A site built from helices and loops, with oily side chains scattered among charged and polar ones, poses a mixed chemical problem. A binder must cover the nonpolar surface while offering new partners to any polar groups it takes out of water. Here that site belongs to a DUF1858 domain-containing protein from Thermotogota, and the binder is a nanobody.

The target sequence is: MLSELNENMTLKEIADLHPELYEILQHFGFNLNVGKMSSLKDACKKKGLNLPEVLKTLNRKVKELNQREKEIDEAIKKRKRDF

The starting nanobody is: QLQLVESGGGLVQAGGSMRLSCAASRNVDDFDVGWHRQAPGKQRELVAKIYGDDTDYADSVKGRFTISRDNTKNTVYLQMNSLKVEDTAVYYCAAFDLARVRVYWGQGTQVTVSS

Residues are numbered sequentially along each chain, not by an antibody scheme. Every verdict on binding comes from a predicted interface score, and the structures too are computed rather than measured.

In the starting model, the nanobody's CDR3 loop sets F96 against target I24, H27 and T57, and V101 against target T57, R60 and K61, while CDR1 and the framework add hydrogen bonds. Each round alters the best design so far, called the reference, and is judged against it. All changes are in the binder.

Round 1 makes F96→Y in CDR3, and the variant is inferior by the score. Phenylalanine lies against target I24, H27 and T57, whereas the tyrosine variant has no dependable pose. The added hydroxyl may lack room or a polar partner.

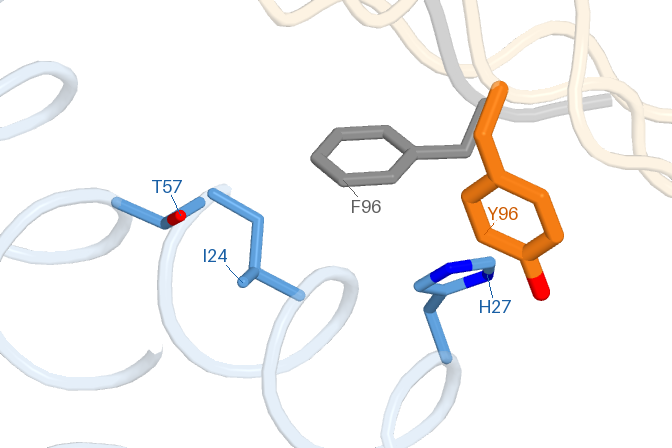
F96→Y overlaid on the reference pose, with the old side chain gray, the new one orange and target I24, H27 and T57 blue. Throughout, dashed lines are the polar contacts of just the one model drawn; only those that persist from model to model count as bonds in the text.

Round 2 tries F96→E/R100→Y, both in CDR3, and is also inferior. Binder R100 only grazes target R60 and E64, while F96 is well packed. The variant cannot be placed reliably. A charge in place of the ring seems the likelier cause, but the changes are not separated.

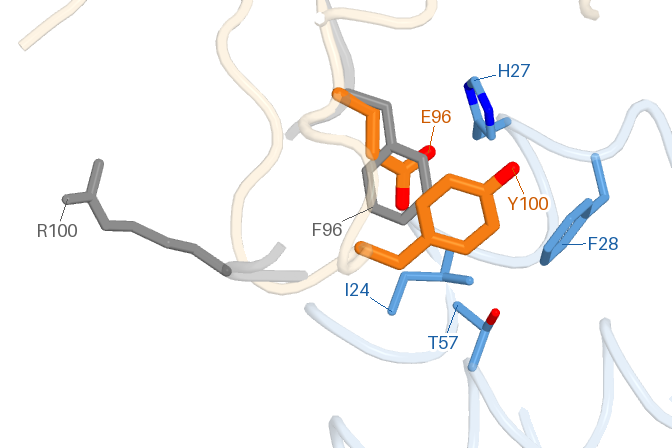
F96→E/R100→Y on the reference pose, beside target I24, H27, F28 and T57.

Round 3 introduces V103→L in CDR3, which is far superior by the score. Valine hardly reaches target E23, but leucine rests against both E23 and H27. Binder D32 also gains a backbone hydrogen bond to target H27. The extra carbon probably lets the side chain fill a gap along the helix. This variant becomes the reference.

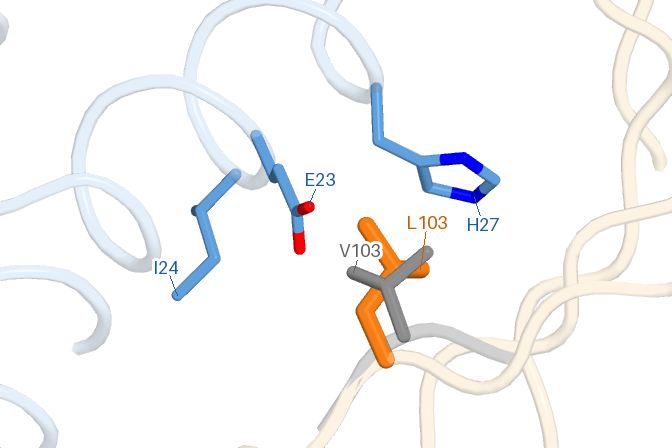
V103→L beside target E23, I24 and H27.

Round 4 combines D56→R/L103→Y, in CDR2 and CDR3, and the score rates it far inferior. In the reference, D56 skims target K47 and L103 meets target E23 and H27; the variant yields no trustworthy pose. Arginine could repel the lysine, or tyrosine could crowd the helix.

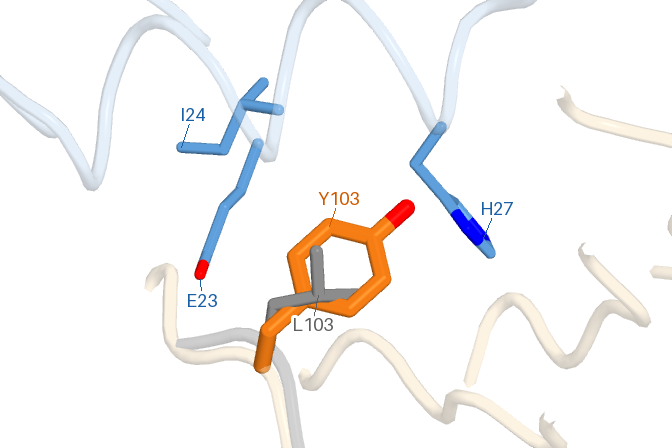
L103→Y on the reference pose, with target E23, I24 and H27.

Round 5, F96→I/R102→G in CDR3, is far inferior. It removes both the packed ring and an arginine that forms a salt bridge with target E64, albeit near the like charge of target R68. The new contacts are uncertain. Either loss could matter, and glycine may also loosen the loop.

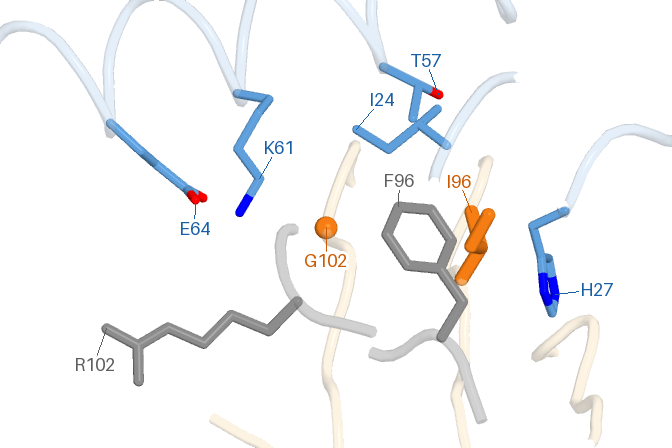
F96→I/R102→G with target I24, H27, T57, K61 and E64.

Round 6 makes F96→L alone, and the result is inferior. Leucine keeps contact with target H27 but loses I24 and T57, and binder W105 loses its hydrogen bond to target E23. Elsewhere, binder D32 and K49 gain packing against target H27 and F28, respectively, and binder D56 forms a salt bridge with target K47. These gains apparently cannot replace the reach of a flat aromatic ring.

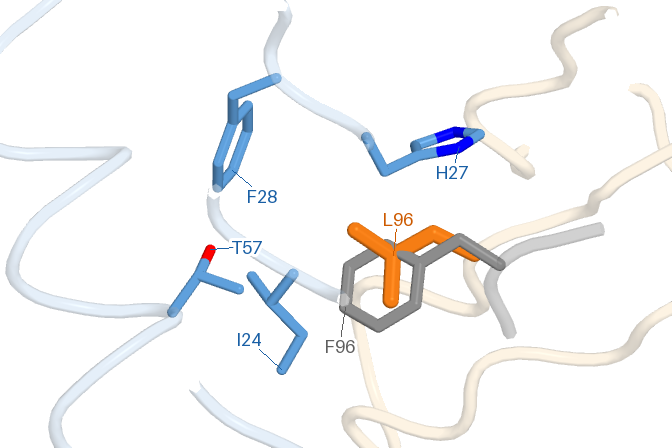
F96→L beside target I24, H27, F28 and T57.

Round 7 trims CDR3 with V101→A and proves far inferior by the score. Valine nestles against target R60 and K61 and makes a backbone hydrogen bond to K61. Though charged at their tips, these target residues have long hydrocarbon stems, which alanine is probably too short to cover. No reliable pose is available to confirm this.

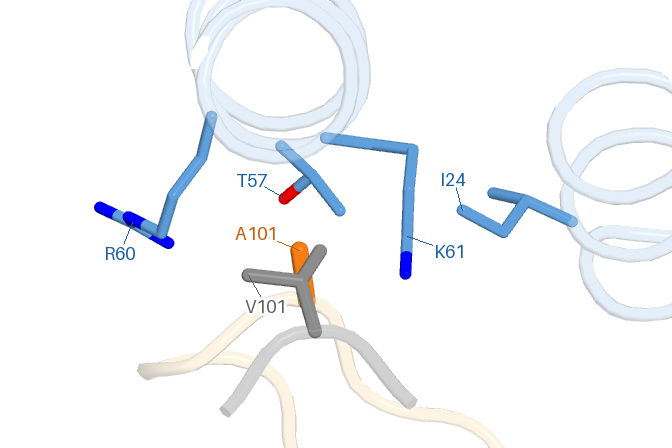
V101→A with target I24, T57, R60 and K61.

In round 8, V33→Y/D56→G, in CDR1 and CDR2, gives a far inferior design. The original residues only brush target H27 and K47, respectively, and the variant's placement is uncertain. The contacts do not explain so large a loss.

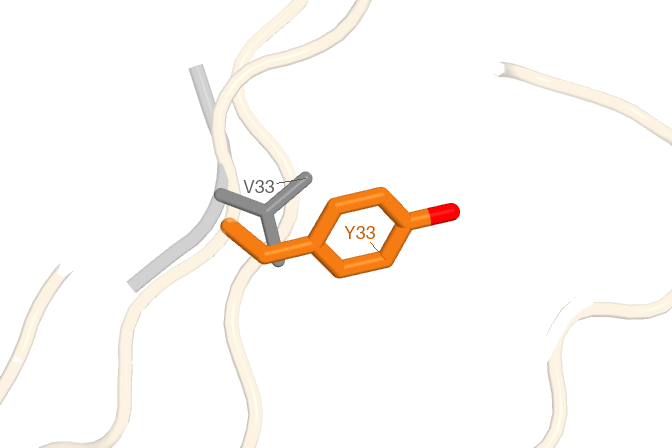
V33→Y, with no target residue near enough to draw.

Round 9 pairs F96→I/L98→D in CDR3 and is far inferior. Binder F96 supplies packing and L98 a backbone hydrogen bond to target R60, but neither replacement can be located with confidence. Aspartate could in principle keep a backbone bond, so the lost ring is a plausible cause, though it is not isolated here.

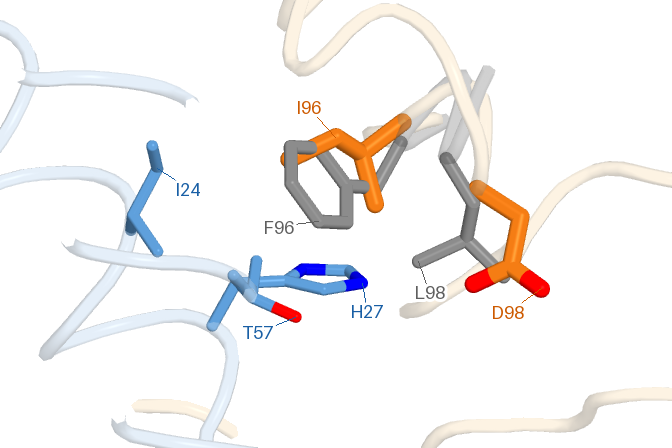
F96→I/L98→D on the reference pose, near target I24, H27 and T57.

Round 10 brings D32→W/A99→L, in CDR1 and CDR3; by the score it is far inferior. Binder D32 hydrogen-bonds to target H27, and the backbone of A99 to target R60. The variant has no settled pose. Tryptophan removes a small polar partner for the histidine, and either larger side chain might crowd its surroundings.

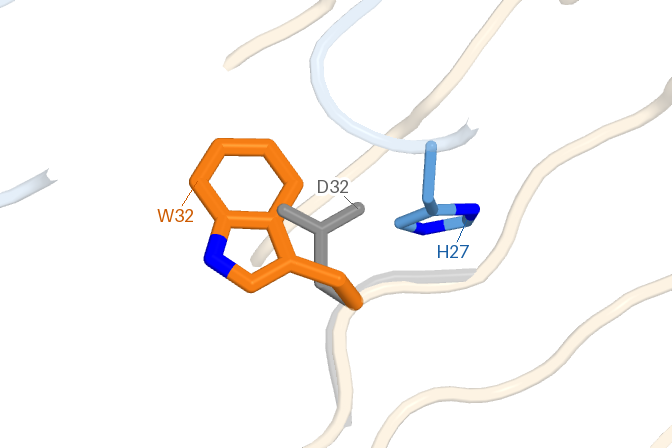
D32→W on the reference pose, next to target H27.

Round 11 tests L103→Y by itself, and it is far inferior. Leucine's fit against target E23 and H27 gives way to an uncertain pose, which suggests that the space is too tight for a rigid phenol ring. This change alone could account for round 4, so the effect of D56→R remains unknown.

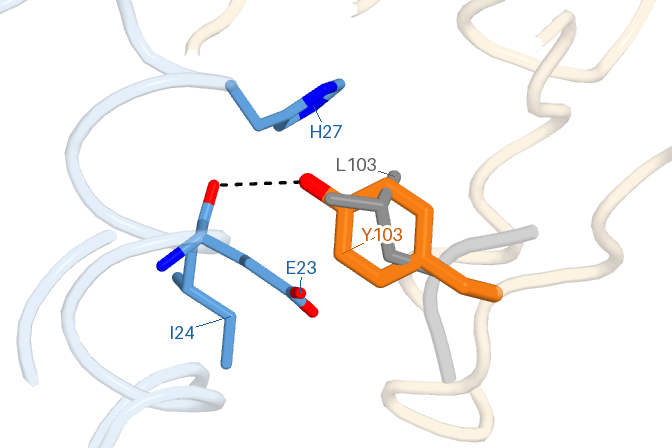
L103→Y beside target E23, I24 and H27.

Round 12 places A94→D at the base of CDR3, with a far inferior result. Alanine only just reaches target H27, and the variant cannot be positioned reliably. Lost contact explains little, but a carboxylate in a confined spot may be costly to strip of water.

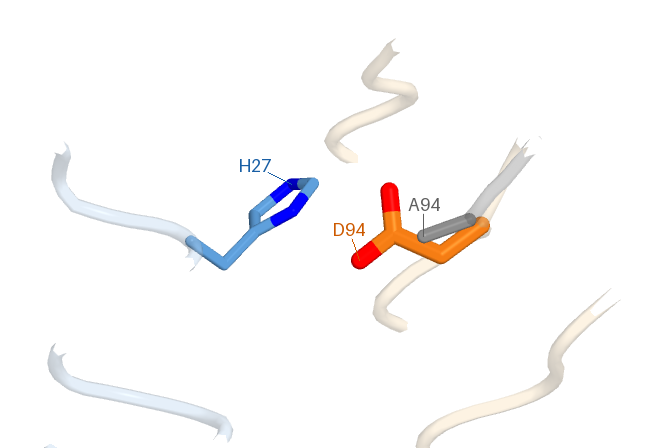
A94→D on the reference pose, near target H27.

Round 13 makes D56→S/R100→T, in CDR2 and CDR3, and is superior by the score. Serine gives up a marginal contact with target K47. Threonine lightly touches target R60 and E64, where the reference's arginine has no steady contact. Elsewhere, binder Q43 gains a hydrogen bond to the backbone of target N33, and binder K49 and V101 gain packing against target H27 and E64, respectively. The smaller, neutral residues may let the interface settle, though neither can be credited alone. Both join L103 in the new reference.

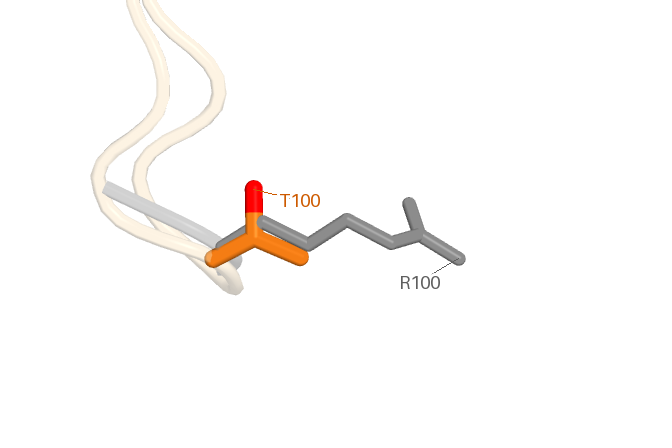
R100→T, with no target residue close enough to show.

Round 14 applies L98→T/T100→Y in CDR3 and comes out far inferior. Position 98 keeps its backbone hydrogen bond to target R60, and position 100 still grazes target R60 and E64. However, binder Q43 loses its bond to the backbone of target N33, and binder V101 its packing against target E64. The harm seems indirect, perhaps a shift in how the loop sits.

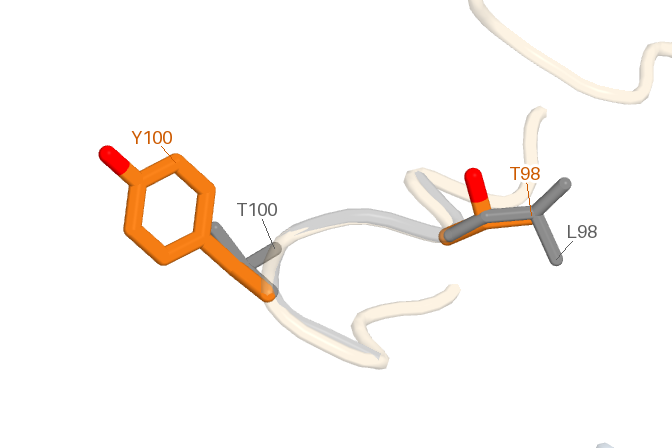
L98→T/T100→Y, with no target residue within drawing range.

Round 15, D32→S/V101→W in CDR1 and CDR3, is far inferior by the score. In the reference, D32 bonds to target H27, and V101 fits against target R60, K61 and E64. The variant has no credible pose. Serine may be a poorer partner for the histidine, and tryptophan may be too large for valine's place.

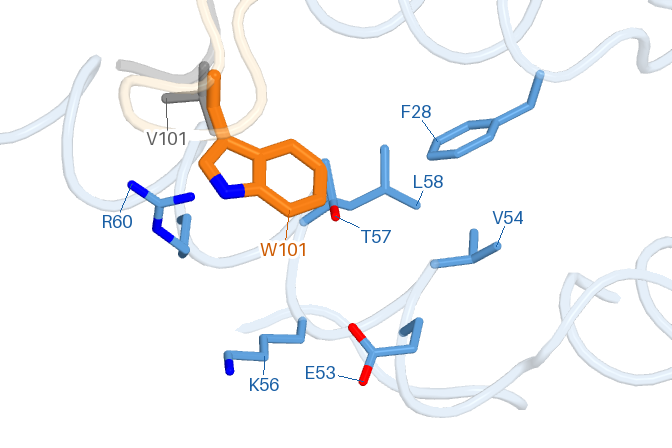
V101→W on the reference pose, among target residues including F28, V54, T57 and R60.

Round 16 shortens a CDR3 side chain with L98→A, and the design is inferior. The backbone hydrogen bond to target R60 persists, so the contacts leave this unexplained. Leucine may help shape the loop.

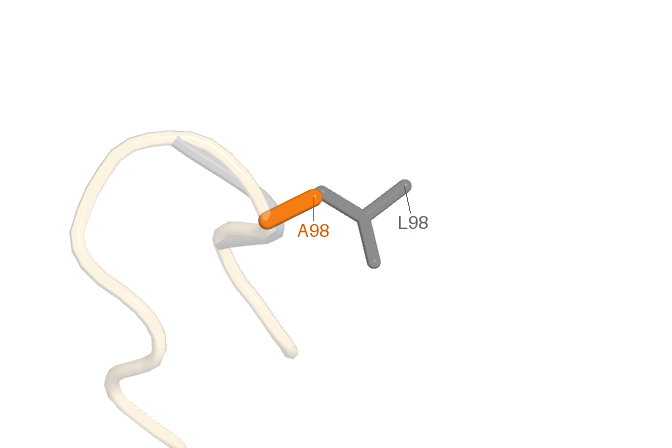
L98→A, with no target residue near enough to appear.

The best design is that of round 13, which carries D56→S/R100→T/V103→L. It is far superior to the start by the score, and its interface is predicted with confidence.

Its sequence is: QLQLVESGGGLVQAGGSMRLSCAASRNVDDFDVGWHRQAPGKQRELVAKIYGDDTSYADSVKGRFTISRDNTKNTVYLQMNSLKVEDTAVYYCAAFDLATVRLYWGQGTQVTVSS

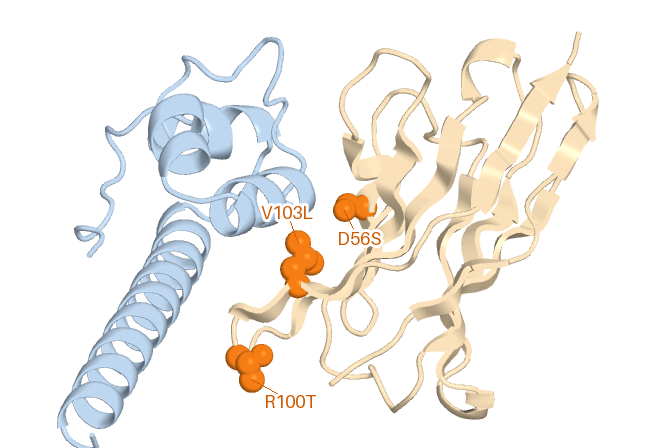
The whole final complex, with the target pale blue, the binder pale orange and the side chains that differ from the start as orange spheres.

The predictions favor a binder that surrounds target H27 with both nonpolar and polar partners. Packing comes from phenylalanine at binder position 96 and leucine at 103, while D32, H36 and K49 provide hydrogen bonds. Along target R60, K61 and E64, they favor a compact valine at binder position 101, supported by backbone bonds from L98 and A99. Framework residues Q43, R44, L46 and W105 extend the modelled interface over target N33, Q26, G29 and E23, although no round varies them. At the binder's margins, small neutral residues at 56 and 100 are favored as a pair.

The predictions argue against replacing the phenyl ring at binder position 96, shrinking 98 or 101, and putting aspartate at 94 or tyrosine at 103. Bulky aromatics at 32, 33, 100 and 101 also look unfavorable, though each appears only alongside another change.